# Mutating a minibinder against a Crocinitomicaceae restriction enzyme domain

The target is a type I restriction enzyme R protein N-terminal domain-containing protein from Crocinitomicaceae.

Target sequence: MFPLLNLPKAELKIKDQKIWDILRKKYVLLTPEEWVRQHYIHYMTTYLGYSKNLMKSEYQVKYNQMAKRCDIVLFNTLLKPTVIVECKAPHIKITADTFYQIAKYHATLNADLLILTNGIQHVHALINSKENKIDFIQEPLTMAQLNDFTT

Starting binder: MPKKEKRPLSDEEFEKLLKRIRKLKKAGFKVVSELHGLDQDNEVTFEFRNEETGETETLTAVLTKEQKKAVLDLLLEQ

In silico complex, binder last:
Amino acid sequence: MFPLLNLPKAELKIKDQKIWDILRKKYVLLTPEEWVRQHYIHYMTTYLGYSKNLMKSEYQVKYNQMAKRCDIVLFNTLLKPTVIVECKAPHIKITADTFYQIAKYHATLNADLLILTNGIQHVHALINSKENKIDFIQEPLTMAQLNDFTT
Amino acid sequence: MPKKEKRPLSDEEFEKLLKRIRKLKKAGFKVVSELHGLDQDNEVTFEFRNEETGETETLTAVLTKEQKKAVLDLLLEQ
């Protein structure tokens, strides 16, 4: 079965080998990575104040002629990606190589907050692309904090 | 101590940098690092800020991409 995560407990809907995705509004195959993703969506919506209406899961964001797939993405009201969360299965160790690959892959989307998680370890990076700086923060921003950061 | 040479730190110099970063983390400093050039050998600046005291520190060095990854691994230990 799936391990206990370093995330708030979530009452997730599981049916057979599938788990309910509240963003895509359908059951999807329950994998170790999906277990992490659904817990993180619950964390964002229930504890951090993120609006489901501005979120997508396993969503393709188009940039130029290339598409960038995001595990979880939050958009602002101008439909700009502002938070990107990349999820890994709990047994995948979060390393500099993994963060580097994710950061490089998503760089052109210019999101304000990049999160990499395996449900046990979490990396939260505030990105200021204009100043070419990353601020590694201990906890993800709440929606209110994110609004203050971006204004 | 900033390095103005265009060569990466030696192993000895890099170990001293890692020790300095560990001391700053233990002292409660938060780290801001440059994203650009993570896959290149170039000059990088690390900014440290202690949220409780308001103290700041800046460390600048030329690092290989391998050295940059080692620093990032150290930062991710939190």
């Amino acid at each position: 079965m799936f391990p206990l995560l370093n995330l708030p407990k979530a009452e997730l809907k599981i049916k057979d080998q599938k788990i309910w995705d509240i963003l895509r509004k359908k059951y999807v195959l329950l994998t170790p990575e999906e277990w992490v993703r659904q817990h993180y969506i619950h964390y964002m919506t229930t504890y951090l104040g993120y609006s489901k209406n501005l979120m997508k899961s396993e969503y393709q964001v188009k940039y130029n002629q290339m598409a960038k797939r995001c595990d979880i993405v939050l958009f602002n009201t101008l439909l700009k990606p502002t938070v990107i969360v990349e999820c890994k299965a709990p047994h995948i160790k979060i390393t500099a190589d993994t963060f580097y690959q994710i950061a490089k892959y998503h760089a052109t989307l210019n999101a304000d907050l990049l999160i990499l998680t395996n449900g046990i370890q979490h990396v939260h990076a505030l990105i200021n692309s204009k100043e070419n700086k990353i601020d590694f923060i201990q906890e993800p921003l709440t929606m209110a904090q994110l609004n203050d950061f971006t204004t | 101590m900033p390095k103005k040479e265009k060569r990466p730190l030696s192993d000895e110099e890099f170990e001293k940098l890692l020790k300095r970063i560990r001391k700053l983390k233990k002292a409660g400093f938060k780290v801001v690092s440059e994203l650009h050039g993570l896959d290149q050998d170039n000059e990088v600046t690390f900014e440290f800020r202690n949220e409780e005291t308001g103290e700041t520190e800046t460390l600048t060095a030329v690092l290989t991409k391998e050295q940059k990854k080692a620093v990032l691994d150290l930062l991710l230990e939190q």

All structures and binding effects here are computed, not measured.

## 1. K69L+L76V

With K69L+L76V, predicted binding weakens. In the binder's second helix, Lys69 forms a salt bridge with target Asp97, and Leu76 rests against target Thr95 and Val123. The mutations remove that charge and shorten the leucine, and no reliable pose emerges. The starting design remains the incumbent.

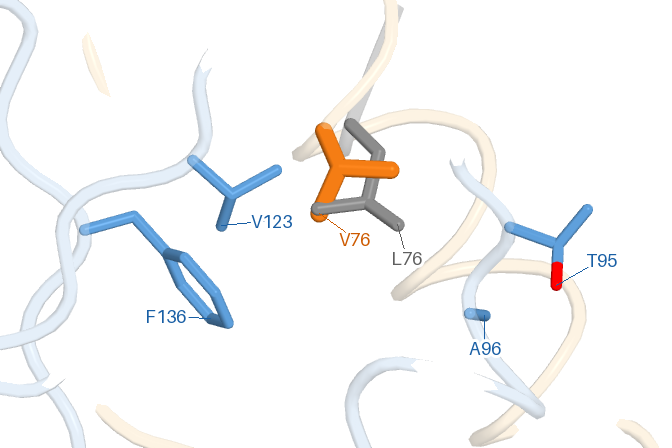
L76V near target Thr95, Ala96, Val123 and Phe136, with the old side chain gray, the new one orange and target residues blue. In every panel, a dashed line is a polar contact in that particular model; the discussion ignores those that don't recur across predictions.

## 2. S33D+L72A+L75I

Relative to the incumbent, modelled binding deteriorates for S33D+L72A+L75I. Ser33, in the binder's first strand, pairs its backbone with target Ile134, while helical Leu72 covers target Ala96, Phe99 and Phe136. Leu75 has no lasting contact. The mutant's placement is uncertain, but alanine plausibly leaves that hydrophobic patch underfilled.

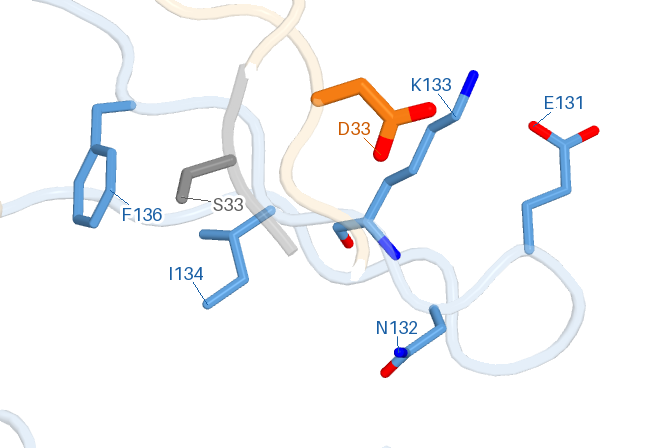
S33D overlaid on the earlier pose, beside target Lys133 and Ile134.

## 3. E34D+D39E+Q78I

E34D+D39E+Q78I seems to hurt predicted binding. Of the three binder residues, only loop Asp39 has a substantial contact, a salt bridge to target Lys104. The mutant cannot be placed confidently, and the old contacts do not explain why.

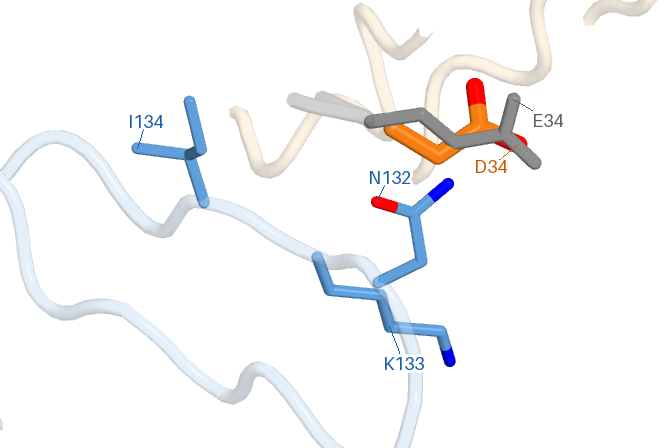
E34D overlaid on the earlier pose, beside target Asn132, Lys133 and Ile134.

## 4. K30V+D39E

In silico, the affinity of K30V+D39E is on par with the incumbent's. The longer Glu39 keeps the bridge to target Lys104, and Val30 only grazes target Gln138. Neither mutation is kept.

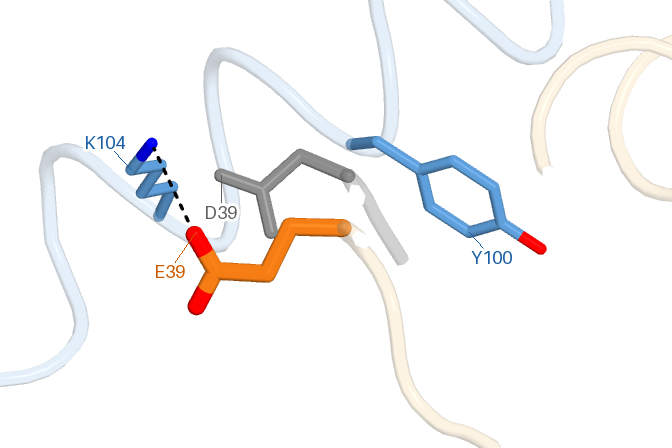
D39E with target Tyr100 and Lys104.

## 5. K30V+K68R

Mutant K30V+K68R is predicted to be strongly affinity-enhancing and becomes the incumbent. Helical Lys68 had no stable contact, whereas Arg68 lies against target Tyr100, an aromatic partner suited to arginine's flat guanidinium. Val30 again brushes target Gln138.

The binder's strand also settles differently: Val31 packs against target Phe136, Val32 pairs with that residue's backbone, and Glu34 hydrogen-bonds to Tyr100, which binder Leu38 leaves. Since mutant 4 also carries K30V, Arg68 is the likelier driver, though it is not tested alone.

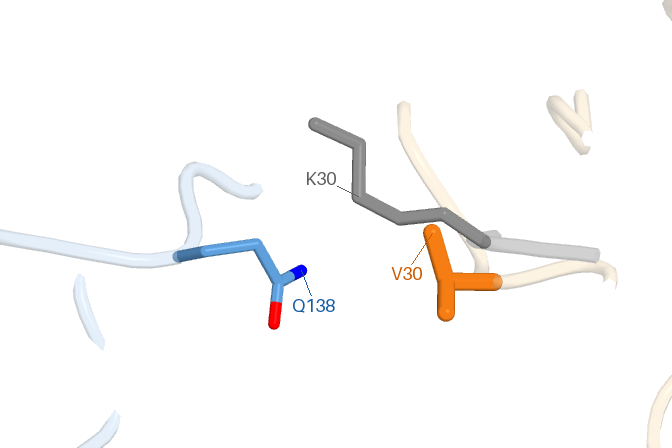
K30V near target Gln138, with the old binder overlaid on the new pose.

## 6. S33A+L72K+L76G

With S33A+L72K+L76G, computed binding weakens sharply. The binder adopts another pose, with Ala33 skimming target Gln101 and Ile102 instead of meeting Asp135. Lys72 and Gly76 retain none of the leucines' packing, which suggests that a charge and a missing side chain suit this hydrophobic surface poorly.

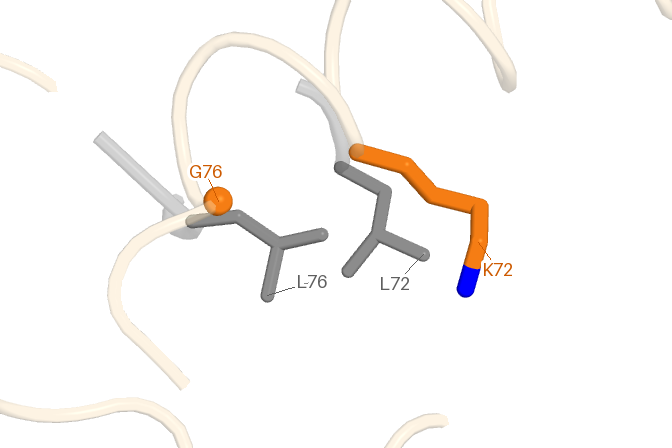
L72K and L76G, with the old binder overlaid on the new pose and no target residue near enough to draw.

## 7. L35P+G37A

For L35P+G37A, predicted binding falls far below the incumbent's. Binder Leu35 leans on target Lys133, and loop Gly37 barely reaches the target. No dependable pose remains. Proline may distort the pairing strand, and alanine may restrict the loop after it.

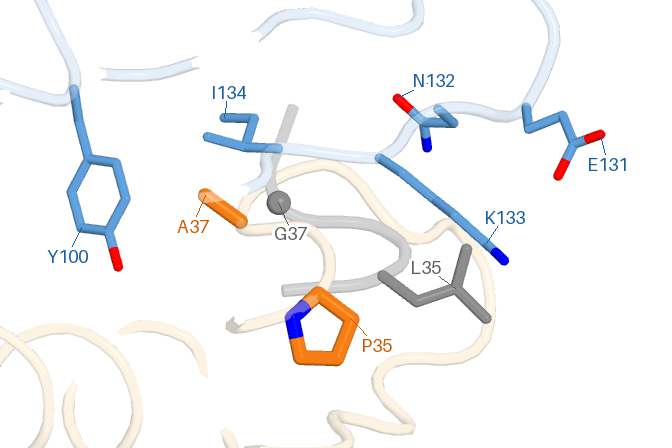
L35P and G37A near target Tyr100, Asn132, Lys133 and Ile134.

## 8. E34D+L38V+R68T

E34D+L38V+R68T appears to hurt modelled binding. The shorter Asp34 and Thr68 give up nearly all their hold on target Tyr100. The strand slips, so that position 34 pairs with target Phe136 instead of Ile134, and Val38 pairs with target Asn132. These new contacts apparently do not compensate.

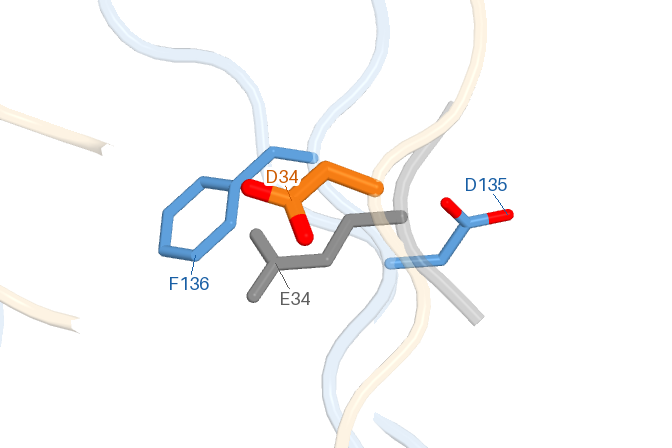
E34D beside target Asp135 and Phe136, with the old binder overlaid on the new pose.

## 9. V31L+L38K

In silico, V31L+L38K improves on the incumbent's affinity and replaces it. Leu31 keeps the contact with target Phe136 using a larger hydrophobic side chain. Lys38 gives up the leucine's hydrogen bond to target Asn132 and packing on Ile134, perhaps suiting a more exposed loop position. Binder Glu34 also gains contact with Phe136, and Leu76 with target Ile94. The credit cannot be divided.

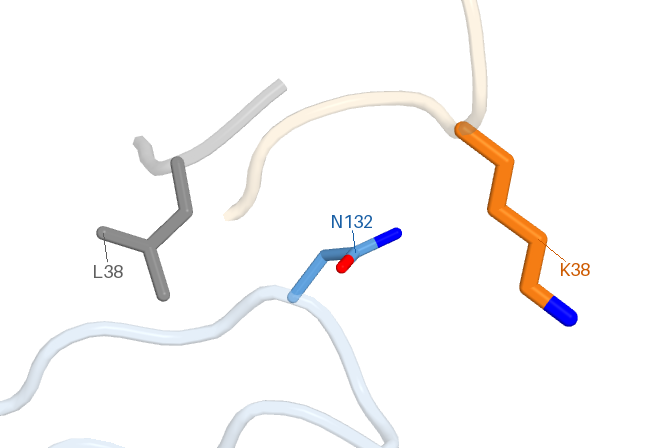
L38K near target Asn132, with the old binder overlaid on the new pose.

## 10. R68E+L76G

Mutant R68E+L76G is predicted to lower affinity greatly. Glu68 reverses the charge facing target Tyr100, and Gly76 removes the side chain lying on target Ile94 and Thr95. Either change could explain the absence of a convincing pose.

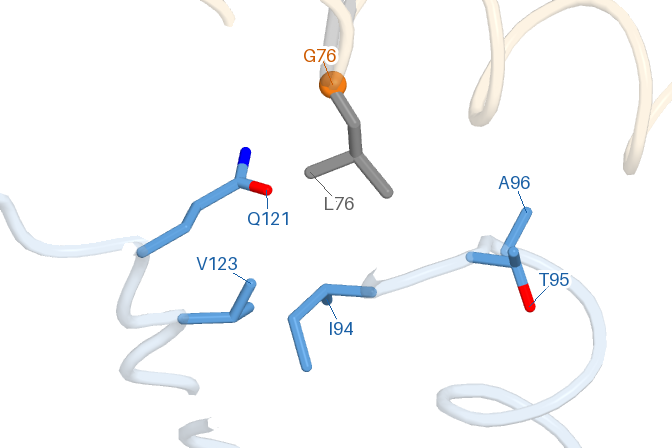
L76G overlaid on the earlier pose, near target Ile94, Thr95 and Gln121.

## 11. V32E+E34V

With V32E+E34V, expected binding weakens greatly. Both positions keep their backbone bonds, to target Phe136 and Ile134 respectively, but Val34 loses the glutamate's hydrogen bond and packing with target Tyr100. Strand pairing alone seems insufficient, although the new charge at position 32 may also cost something.

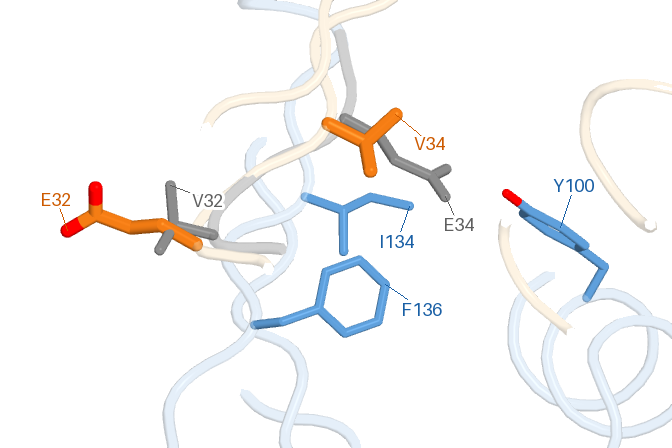
V32E and E34V with target Tyr100, Ile134 and Phe136.

## 12. V32Y+H36W

Against the incumbent, modelled binding deteriorates for V32Y+H36W. Backbone pairing with target Phe136 and Asn132 survives, and Trp36 adds packing along target Asn132, Lys133 and Ile134. The contacts do not account for the decline.

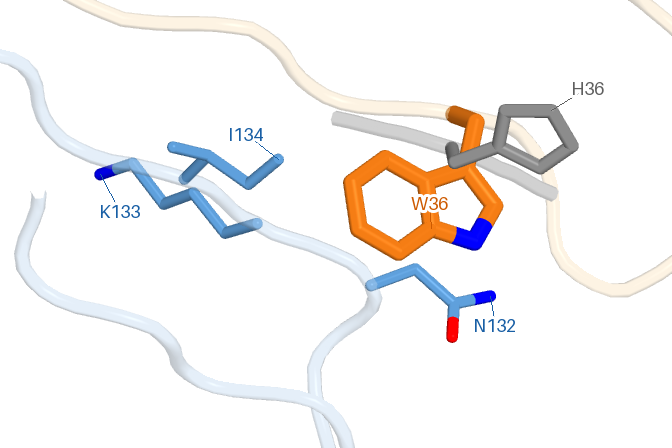
H36W beside target Asn132, Lys133 and Ile134.

## 13. L35F+D73V

L35F+D73V seems to hurt predicted binding badly, leaving no trustworthy pose. Helical Asp73 hydrogen-bonds to the backbone of target Ala96, which valine's side chain cannot do. Phe35 also adds bulk beside target Lys133, so the cause stays open.

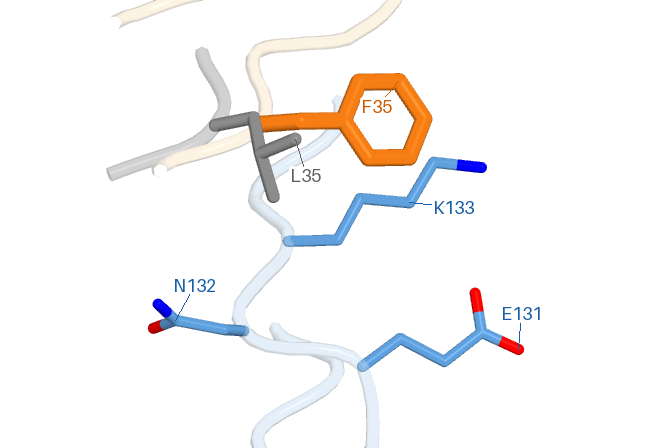
L35F near target Glu131, Asn132 and Lys133.

## 14. E51S+R68I+K69L

The computed affinity of E51S+R68I+K69L roughly matches that of the incumbent, which stays. Ile68 still packs against target Tyr100. Leu69 loses the salt bridge but covers target Ala96, Asp97 and Tyr100. Ser51 drops a marginal contact, and binder Leu72 leaves target Phe99. Nonpolar packing can apparently replace both charges, which in hindsight casts suspicion on L76V in mutant 1.

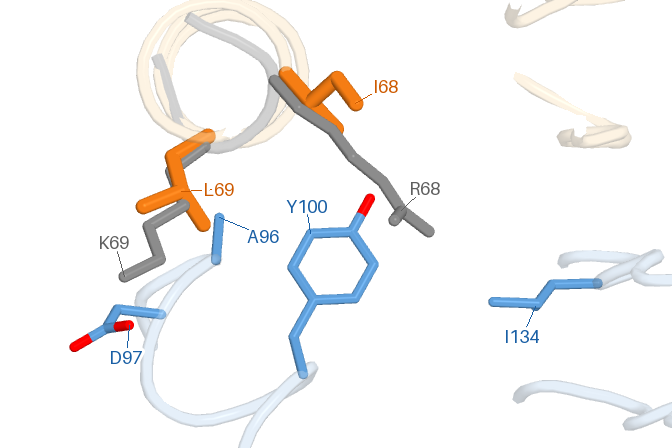
R68I and K69L with target Ala96, Asp97 and Tyr100.

## 15. S33N+E51Q

Mutant S33N+E51Q is modelled as strongly affinity-lowering. Asn33 touches target Lys133 as well as Asp135, and loop Gln51 still just skims target Gln138. Binder Leu72 loses target Phe99, but it does so in mutant 14 too, so the drop is unexplained.

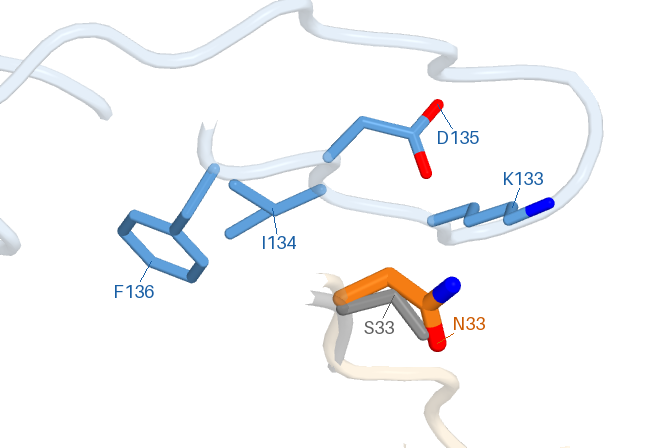
S33N beside target Lys133 and Asp135.

## 16. S33R+H36L+L72F

With S33R+H36L+L72F, predicted binding improves, giving a new incumbent. Arg33 turns serine's simple contact with target Asp135 into a salt bridge, despite the like charge of target Lys133 nearby. Phe72 keeps target Ala96, Phe99 and Tyr100 and also reaches Phe136, which binder Glu34 relinquishes. Leu36 preserves backbone pairing with target Asn132. The bridge and the fuller aromatic packing are both plausible contributors.

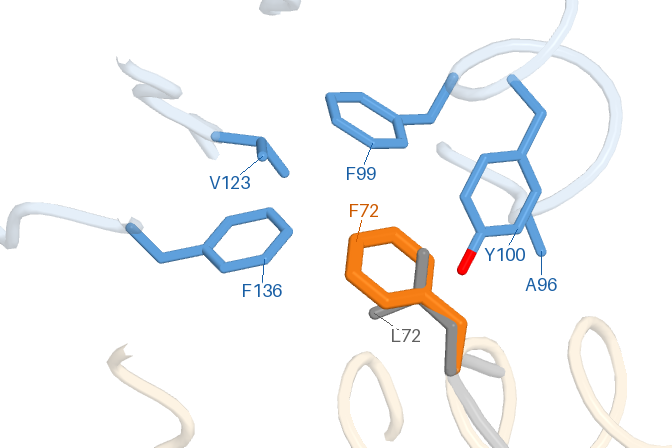
L72F among target Ala96, Phe99, Tyr100 and Phe136.

## 17. L31Q+E34K+R68M

For L31Q+E34K+R68M, computed binding deteriorates severely relative to the incumbent. Gln31 puts a polar group where leucine meets target Phe136, while Lys34 and Met68 replace two partners of target Tyr100. With no clear pose, the effects cannot be separated.

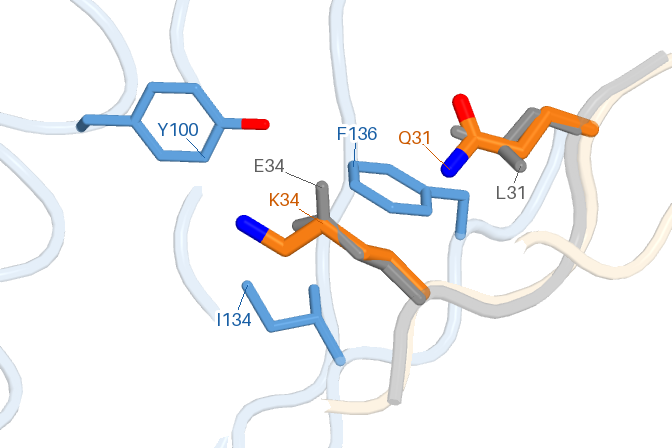
L31Q and E34K overlaid on the earlier pose, near target Tyr100, Ile134 and Phe136.

## 18. V32T+L35E

V32T+L35E seems not to matter for predicted binding, and the incumbent stays. Thr32, a strand-friendly residue shaped like valine, keeps the backbone bond to target Phe136. Glu35 packs against target Lys133 as leucine does, without forming a salt bridge.

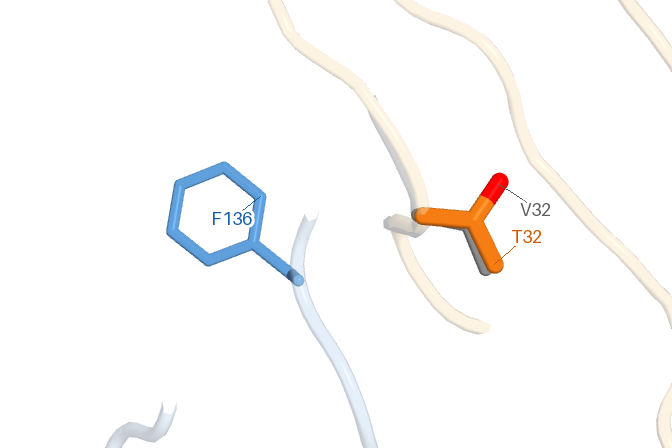
V32T beside target Phe136.

## 19. L31V+R68Q

In silico, the affinity of L31V+R68Q declines steeply from the incumbent's. Val31 still meets target Phe136, but Gln68 scarcely reaches target Tyr100, and binder Glu34 stops packing against that ring. Thinner coverage of the tyrosine is a likely cause, though L31V also undoes part of an earlier gain.

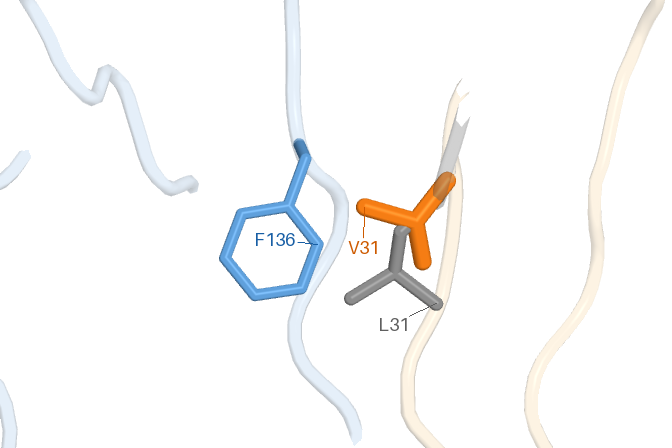
L31V beside target Phe136.

## The resulting design

Mutant 16 is the best overall. It carries K30V+V31L+S33R+H36L+L38K+K68R+L72F and is predicted to bind far better than the start, with a confidently modelled interface.

Final binder: MPKKEKRPLSDEEFEKLLKRIRKLKKAGFVLVRELLGKDQDNEVTFEFRNEETGETETLTAVLTKEQRKAVFDLLLEQ

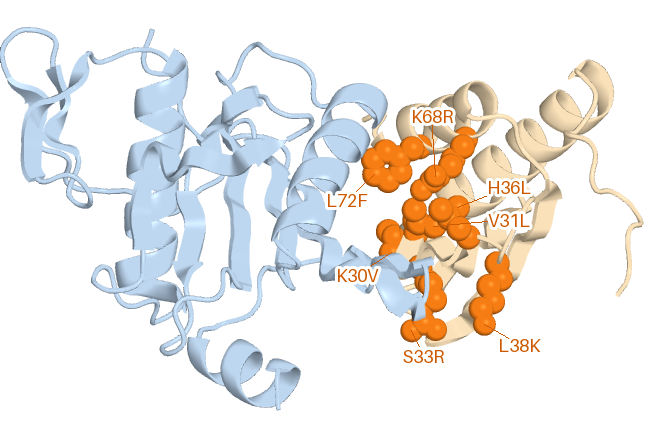
The final complex, with the target pale blue, the binder pale orange and side chains that differ from the start as orange spheres.

## What this target wants

The predictions favor a binder strand whose positions 32, 34 and 36 pair with the backbone of target Phe136, Ile134 and Asn132. Along it, they favor hydrophobic Leu31 against Phe136, Arg33 opposite target Asp135, and Glu34 to hydrogen-bond with target Tyr100. Valine or threonine suits position 32, and leucine or glutamate suits 35.

On the binder's helix, they favor arginine or isoleucine at 68 to cover Tyr100, lysine or leucine at 69 beside target Asp97, and a large hydrophobe at 72 among target Ala96, Phe99, Tyr100 and Phe136. Asp73 bonds to the Ala96 backbone, and Leu76 covers target Ile94 and Thr95.

They disfavor proline in the strand, replacing Glu34, putting threonine, glutamine or glutamate at 68, shrinking or charging 72, and shortening Leu76. Every mutant combines mutations, so each single-position preference remains an inference.